# Mutations in an antibody Fv against a Cytomitobacter S1-like domain-containing protein

Target sequence: MSSTSIQFYGIVESICAGRIIVLLQEEVKTKTKVKENTRIAASLSGRIKNNKIRITIGDKVRLNVNSDNLQKGIIVFREK

Starting Fv: VH: EVQLQQSGPELVKPGASVKMSCKASGYTFTSNVMHWVKQKPGQGLEWIGYIYPGDGKTKYNEKFKGKATLTSDKSSSTAYMELSSLTSEDSAVYYCARALSADYWGQGTLVTVSA VL: DIVMTQSPATLSVTPGDRVSLSCRASQSVSKLLHWYRQKSHESPRLLIKYANELASGIPSRFSGSGSGSDFTLSINSVEPEDVGVYYCQNSRSAPWTFGSGTKLEIK

In silico complex, binder last:
């Protein structure tokens, strides 16, 4: 059994003690909109950290979510 | 019990500057943005900009760039707005409001610009 | 800039009426649309966030719907305390513009 990573667009809603809360918008690949105002806790990818990309509230981001755990995500890209 | 307590009314002369404050309590100050909103007497709401106290980043309505400067002080959980080169068009109530959805608002600071 | 157009400008109703207030964005704002009520001499109060999420402490007679560019705030049974001016606001892109407001008054 393998887990699948699903990529979503999201808006950074709040940041508390390093915990980033992202309001999900739509799935990147299918453009399927998230039905509910779904919030997910996210961490920064190694690439984001290594490139010193700053994530702030209001940013549009892409995040990877494991299909086995839709409560957590990893921010992999900051949109403009 | 989130509270935003704004500084008192200001009576100022044209050409001067004014700096007002918005002291936050009841939540982690660095967890959300702080918006500033202008309302002229009898008129609607106009978004000025926001500051994220966690890193000090700001976003401004272009109309208010050069007019408004947003800052914050993490140690006192206080957001500030300075208005420069005041004219009668700046006479208004100025609100602070927290979070992206502006879920809590201060009571407003009345600024009156009078010769 | 995204222009937020509210209609009607004024709505006069009787307590108990069901009312709907319209907000139209000049460009899609997805669901990043919020509704506020401002009573006379008070600060605005958040009613609905993200188009349809009821804010904390707001009575269930308030509801929101819509996505993209057309949004509706509904009050299923107006009470006297609901008088005030209702504003919608885009939070998709700066400037985070407000609509011009709908004034709700009791006949």
């Amino acid at each position: 059994m393998s887990s699948t990573s699903i990529q979503f667009y999201g808006i950074v809603e709040s940041i508390c003690a390093g915990r980033i809360i992202v309001l999900l918008q739509e799935e990147v690949k299918t453009k399927t909109k998230v039905k509910e105002n779904t919030r997910i806790a996210a961490s920064l990818s190694g690439r984001i950290k290594n490139n010193k990309i700053r994530i702030t509230i209001g940013d549009k981001v892409r995040l990877n979510v494991n299909s086995d755990n839709l409560q957590k995500g990893i921010i992999v890209f900051r949109e403009k | 019990e989130v509270q935003l307590q704004q500084s008192g009314p200001e009576l100022v002369k044209p050409g001067a500057s004014v700096k007002m404050s918005c002291k936050a309590s009841g939540y982690t100050f660095t967890s959300n943005v702080m918006h500033w909103v202008k309302q002229k007497p009898g008129q609607g709401l106009e978004w000025i900009g926001y500051i994220y106290p966690g890193d000090g980043k700001t976003k401004y309505n272009e109309k208010f760039k050069g007019k408004a400067t947003l800052t914050s002080d993490k140690s006192s959980s206080t957001a500030y707005m300075e208005l420069s080169s005041l004219t009668s068009e700046d006479s208004a109530v100025y609100y602070c409001a927290r979070a992206l959805s502006a879920d809590y608002w201060g009571q407003g600071t009345l600024v009156t610009v009078s010769a | 800039d995204i222009v937020m157009t509210q209609s009607p400008a004024t709505l006069s109703v009787t307590p108990g009426d069901r009312v709907s207030l319209s907000c139209r964005a000049s460009q899609s704002v997805s669901k990043l649309l919020h509704w506020y009520r401002q009573k006379s001499h008070e600060s605005p109060r958040l009613l609905i966030k993200y188009a349809n999420e009821l804010a904390s402490g707001i009575p269930s007679r308030f509801s929101g719907s819509g996505s993209g560019s057309d949004f509706t705030l509904s009050i299923n049974s107006v009470e006297p305390e609901d008088v005030g001016v209702y504003y919608c606001q885009n939070s998709r892109s700066a400037p985070w513009t407000f609509g011009s407001g709908t004034k709700l008054e009791i006949k």

Residues are numbered sequentially along each chain, not by an antibody scheme. Structures and outcomes are all computed rather than measured, with each mutation's effect inferred from a prediction of the interface.

The site consists of target strands and neighbouring loops. The heavy chain covers a largely nonpolar patch around target I15, C16, I57 and G58, and heavy S31 forms a backbone-to-backbone hydrogen bond with target I15. The light chain faces more polar ground, including target E13, Q25, N37 and R39. Each variant is built on the parent, the best design so far, and compared with it.

## Light K31N

Light K31, in CDR-L1, only grazes target K35 and N37. The predicted consequence of K31N is stronger binding, and the variant becomes the parent.

Light N31 hydrogen bonds to target N37. A short, neutral amide probably suits this loop better than a flexible positive side chain beside a target lysine.

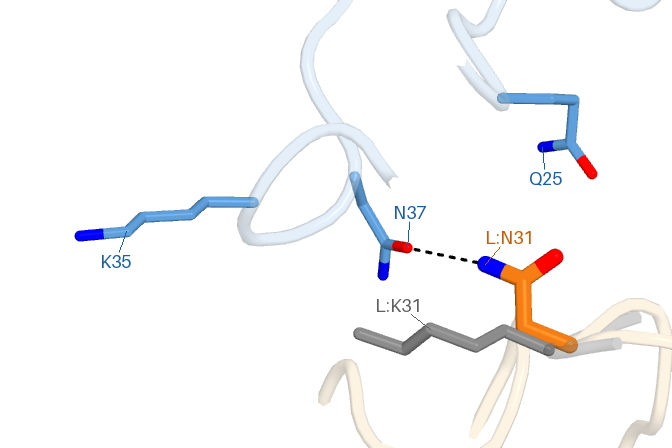
Light K31N near target Q25, K35 and N37, with the old side chain gray, the new one orange and target residues blue. These views use one predicted model apiece and draw its polar contacts as dashes; some don't hold up in repeat predictions, and the text doesn't count them.

## Heavy L100V

Heavy L100, in CDR-H3, rests against target E13, I57 and G58. The modelled outcome of L100V for target engagement is a large loss, so the parent stays.

No reliable pose emerges to show the new contacts. Valine is shorter and branches nearer the backbone, so it may fail to reach the surface that leucine covers.

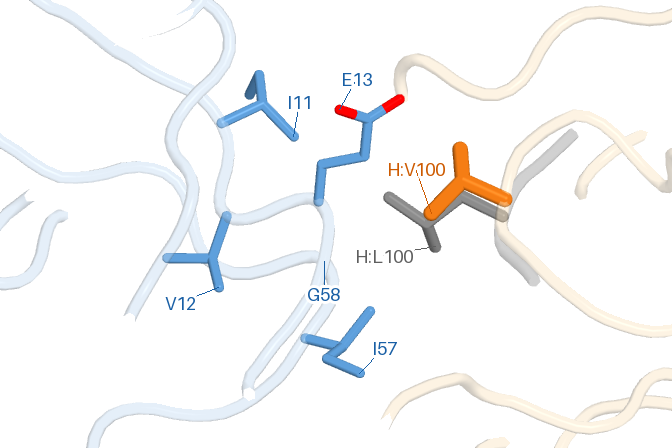
Heavy L100V with target E13, I57 and G58.

## Heavy Y52T + light Y50D

Heavy Y52, in CDR-H2, lies against target I15 and I57. Light Y50, in CDR-L2, hydrogen bonds to target E13 and presses on both E13 and L23. Carrying both mutations, the binder is expected to bind far worse than the parent, and neither is kept.

The bound arrangement is uncertain, and the two effects cannot be separated. One plausible cost is that aspartate removes a ring while bringing negative charge near target E13.

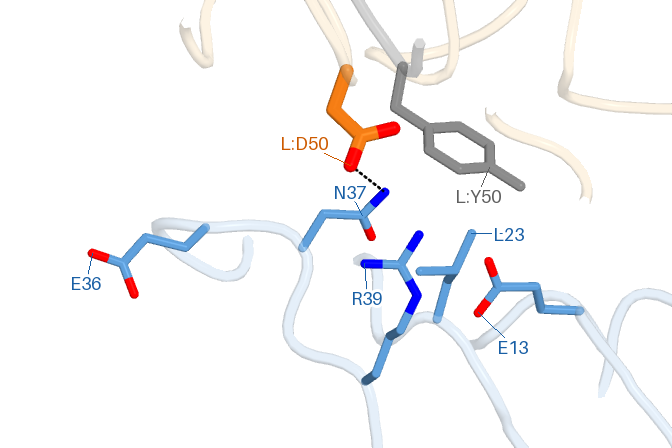
Light Y50D with target E13, L23 and N37.

## Heavy Y52F + heavy L100D

Heavy Y52 contacts target I15 and I57, while heavy L100 covers target E13, I57 and G58. Predicted affinity for the Y52F + L100D variant drops sharply, and the parent is retained.

The complex is too uncertain to read. Y52F removes only a hydroxyl, whereas L100D puts an acid by a nonpolar patch and target E13. That makes L100D the likelier cause, though neither mutation is tested alone.

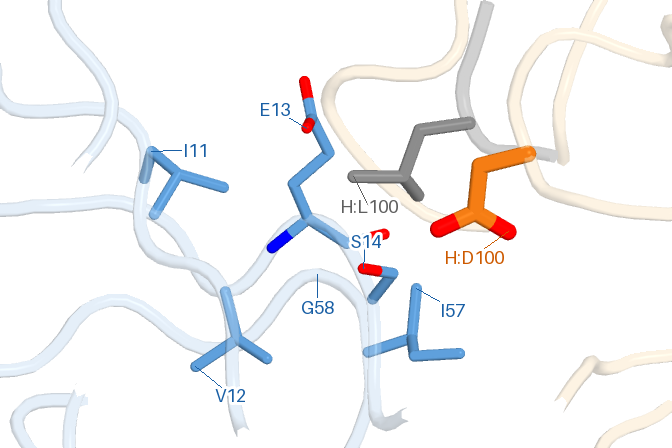
Heavy L100D with target E13, I57 and G58.

## Light Y50H

Light Y50 provides a hydrogen bond to target E13 and packing against target E13 and L23. As long as Y50H is included, the binder is predicted to underperform the parent by a wide margin, so tyrosine stays.

There is no dependable pose. Histidine is aromatic and can hydrogen bond, but its smaller ring may be unable to span the same target residues.

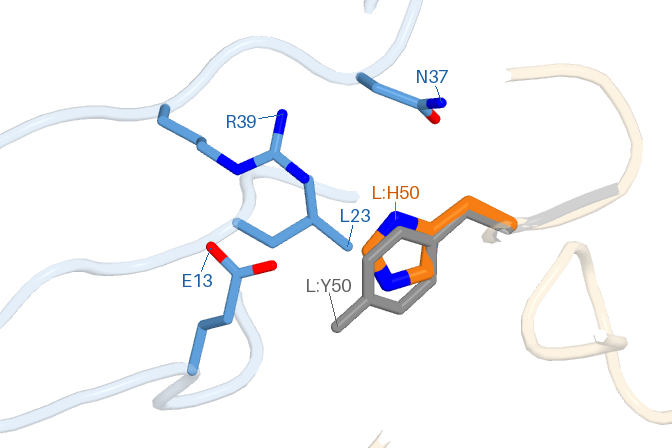
Light Y50H laid onto the parent's pose, with target E13, L23 and N37.

## Light S30H + light K49H

Light S30, in CDR-L1, hydrogen bonds to target Q25, and framework residue light K49 sits near the like charge of target R39. Computationally, the binder carrying S30H + K49H compares very unfavorably with the parent, and the pair is dropped.

Neither histidine can be placed with confidence. A bulky ring at light position 30 could outweigh any relief of repulsion at 49, but either mutation may be responsible.

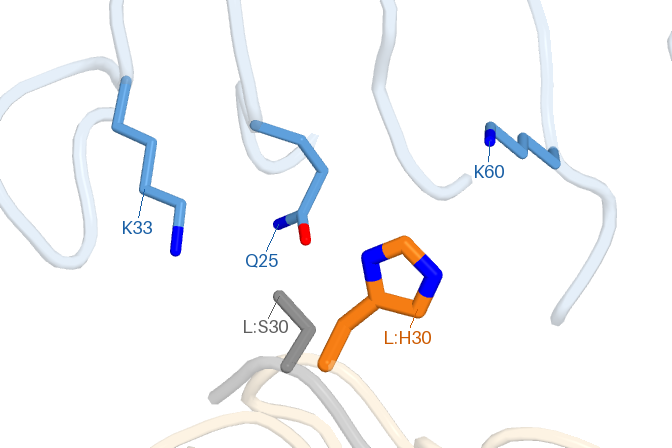
Light S30H with target Q25, K33 and K60.

## Light L32M

Light L32, in CDR-L1, leans on target I11. The predicted consequence of L32M is roughly preserved binding, and the parent is unchanged.

Methionine also meets target I11, which suggests that either nonpolar side chain serves here. Elsewhere, heavy L100 loses its packing against target E13 at no evident cost.

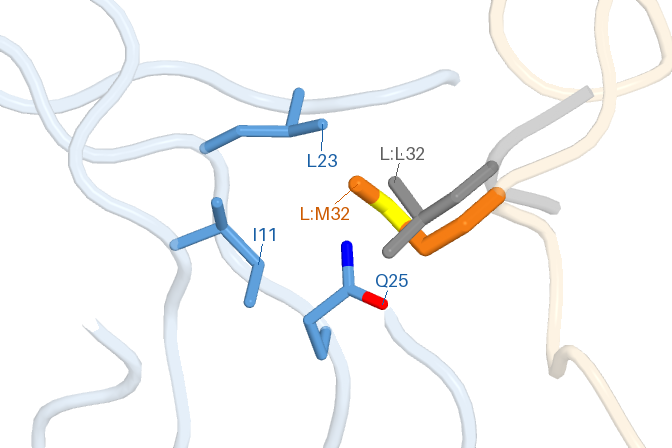
Light L32M with target I11, L23 and Q25.

## Heavy N32L + light K49L

Heavy N32, in CDR-H1, makes only glancing contact with target E13, S14 and I57, and light K49 lies close to target R39. The computed outcome of the pair for target engagement is an improvement, and both mutations are carried forward.

Heavy L32 settles against target S14, while the uncharged light L49 just brushes target N37 and R39. Light Y50 shifts its packing from target E13 to N37. The hydrogen bond from light S30 to target Q25 goes, as does heavy L100's packing against target E13. Added packing, reduced repulsion or both may explain the gain.

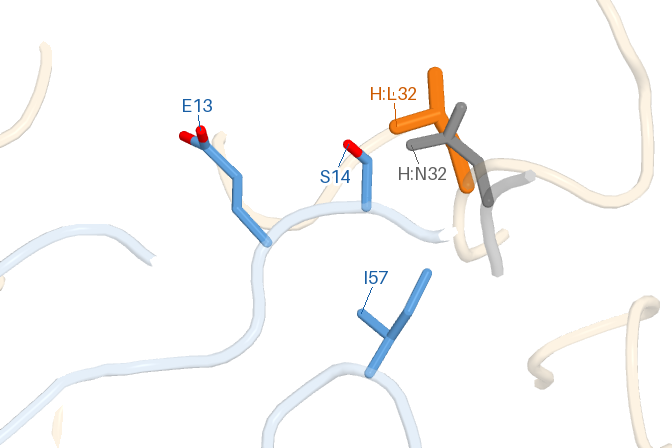
Heavy N32L with target E13, S14 and I57.

## Light R92D

Light R92, in CDR-L3, has no consistent target contact in this parent. Carrying R92D, the binder is predicted to bind worse than the parent, so arginine remains.

Light D92 does form a salt bridge and a backbone hydrogen bond with target K60, and light N52 gains a hydrogen bond to target N37. However, the hydrogen bonds from light E53 to target N37 and light S67 to target K33 disappear. The new charge pair may draw the light chain away from a better overall fit.

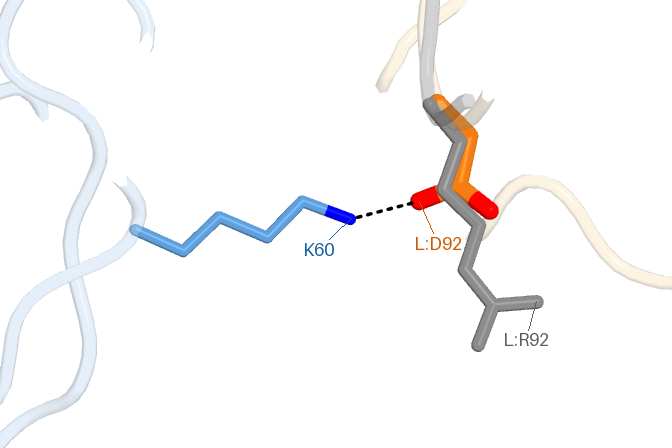
Light R92D with target K60.

## Heavy L100F

Heavy L100 now rests on target I57 and G58. Predicted affinity for the L100F variant falls steeply, and leucine is kept.

No trustworthy pose is available, but the ring may be too bulky or rigid for the space. Together with L100V, this suggests that shape matters here as well as hydrophobicity.

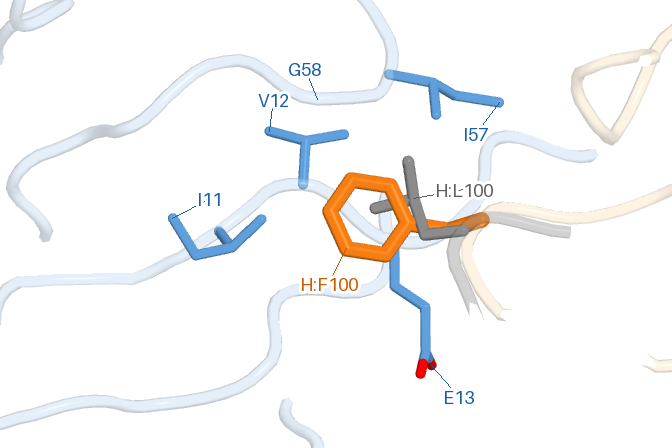
Heavy L100F with target E13, I57 and G58.

## Heavy Y52N

Heavy Y52 still lies against target I15 and I57. With Y52N included, the binder is expected to outbind the parent, and this variant takes its place.

Heavy N52 keeps the contact with target I57, gives up I15 and adds a hydrogen bond to target T56. A well-placed amide is apparently worth more here than the ring's broader packing. The earlier losses with Y52T and Y52F may therefore owe much to their accompanying mutations.

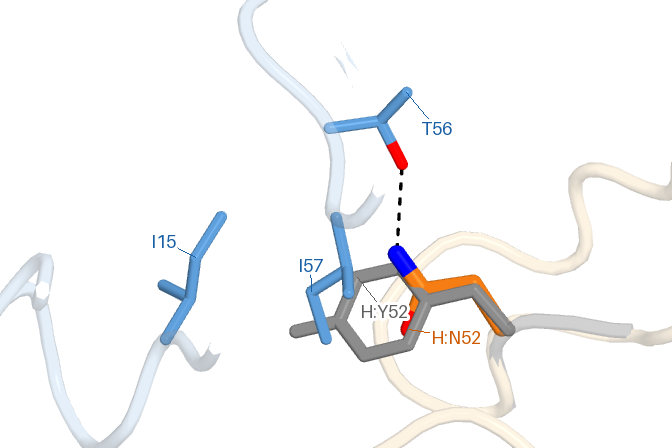
Heavy Y52N with target I15, T56 and I57.

## Light Y50W

In this parent, light Y50 hydrogen bonds to target E13 and lies against target L23 and N37. Computationally, the binder carrying Y50W binds much less favorably than the parent, and the mutation is discarded.

Its contacts cannot be assigned reliably. Tryptophan is larger and holds its hydrogen bond donor elsewhere, so it probably cannot reproduce the tyrosine's fit.

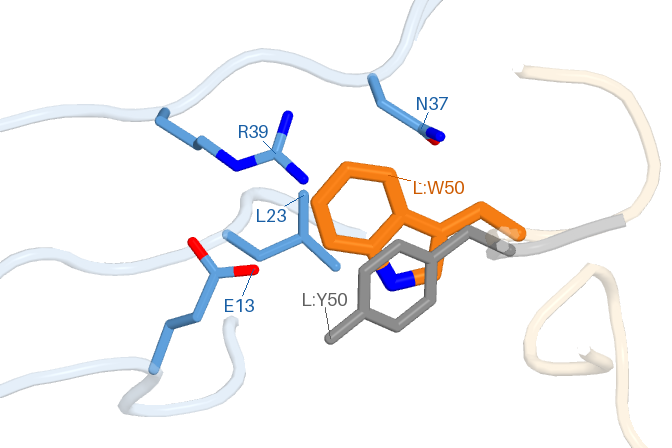
Light Y50W laid onto the parent's pose, with target E13, L23 and N37.

## Light Y50F

Light Y50 meets target E13, L23 and N37, and Y50F removes just its hydroxyl. The predicted consequence is greatly weakened binding, so the parent stands.

Although the pose is unresolved, so small a change points to the hydrogen bond with target E13. A need for a precisely placed hydroxyl would also account for the histidine and tryptophan results, and is consistent with the aspartate variant.

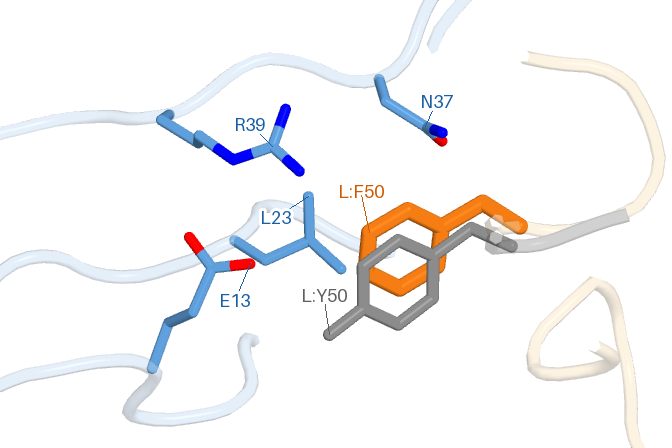
Light Y50F laid onto the parent's pose, with target E13, L23 and N37.

## Heavy V33T + light S30T

Heavy V33, in CDR-H1, sits against target I57, and light S30 now only skims target Q25. The modelled outcome of the pair for target engagement is a major loss, and neither mutation is retained.

The prediction yields no convincing complex. V33T puts a hydroxyl into a nonpolar contact, while S30T adds a branch to a small residue. Either could contribute.

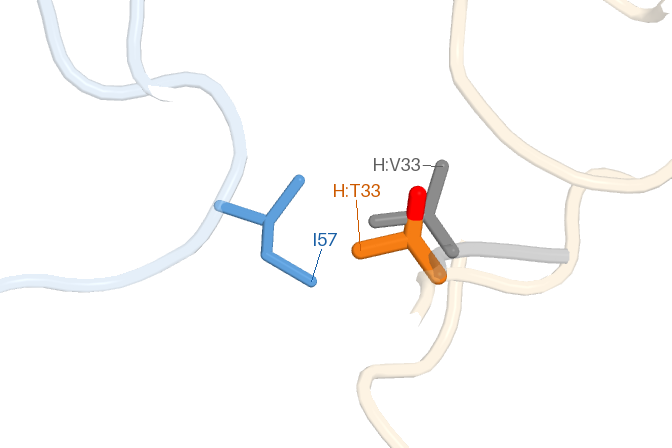
Heavy V33T laid onto the parent's pose, with target I57.

## Light S30L

Light S30, in marginal contact with target Q25, is here mutated alone. Carrying S30L, the binder is predicted to bind far worse than the parent, so serine stays.

Leucine also hardly reaches target Q25, so the local contact does not explain the loss. Further away, light N52 gains hydrogen bonds to target E36 and N37, while light E53 loses its bond to N37. Heavy N52 and K57 lose their packing against target I57 and T56, respectively. Extra bulk may shift the whole Fv, which would also fit the variants containing S30H and S30T.

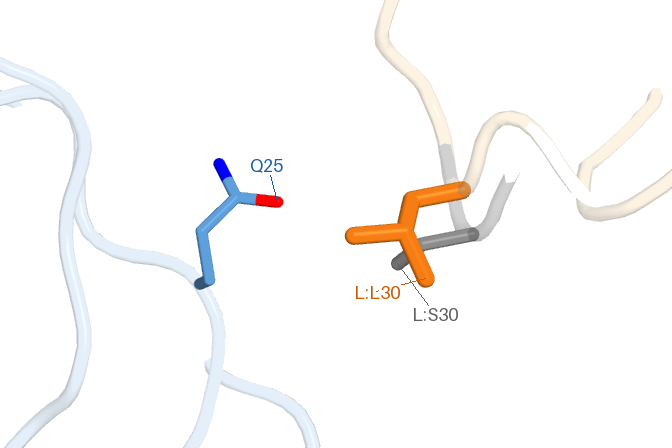
Light S30L with target Q25.

## Heavy K57N

Heavy K57, in CDR-H2, lies along target T56 and near the positive charge of target R78. Predicted affinity for the K57N variant stays about the same, and the mutation is not adopted.

Heavy N57 makes only faint contact with target T56. Lost packing and relieved repulsion may cancel, or the position may simply contribute little.

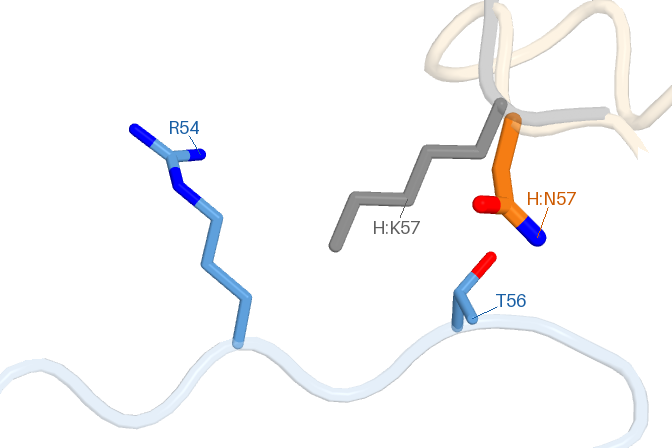
Heavy K57N with target R54 and T56.

## The resulting design

The best design carries heavy N32L + heavy Y52N + light K31N + light K49L. It is predicted to bind far better than the starting Fv, with moderate confidence in the modelled interface.

Final Fv: VH: EVQLQQSGPELVKPGASVKMSCKASGYTFTSLVMHWVKQKPGQGLEWIGYINPGDGKTKYNEKFKGKATLTSDKSSSTAYMELSSLTSEDSAVYYCARALSADYWGQGTLVTVSA VL: DIVMTQSPATLSVTPGDRVSLSCRASQSVSNLLHWYRQKSHESPRLLILYANELASGIPSRFSGSGSGSDFTLSINSVEPEDVGVYYCQNSRSAPWTFGSGTKLEIK

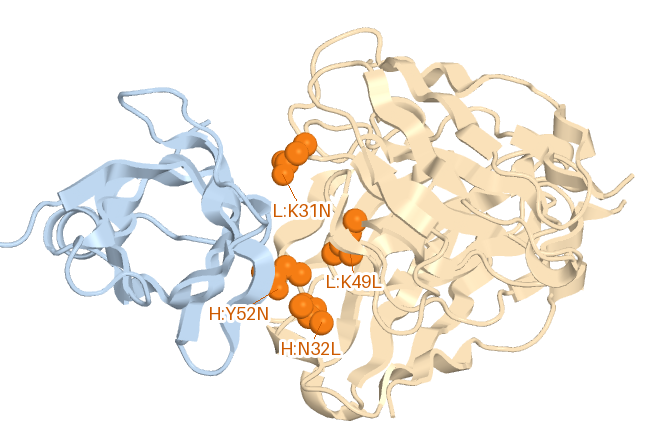
The whole final complex, with the target pale blue, the binder pale orange and side chains that differ from the start as orange spheres.

## What this target wants

On the heavy chain, the predictions favor closely fitted aliphatic side chains: L100 against target I57 and G58, V33 against target I57, and L32 against target S14. Heavy T28 and S31 cover target C16, and S31 keeps its backbone bond to target I15. Short polar side chains suit target T56, which hydrogen bonds to heavy N52 and D55.

On the light chain, they favor tyrosine at 50, with its hydroxyl on target E13 and its ring against target L23 and N37. Polar partners surround it: light N31 bonds to target Q25 and N37, light E53 to target N37 and R39, and light S67 to target K33. An uncharged leucine at light 49 appears suitable, though its effect is inseparable from heavy N32L. Light 32 tolerates methionine, and heavy 57 tolerates asparagine.

The predictions argue against replacing light Y50, changing the size or polarity of heavy L100, and enlarging light S30. They also disfavor aspartate at light 92, where a new salt bridge comes with lost hydrogen bonds elsewhere.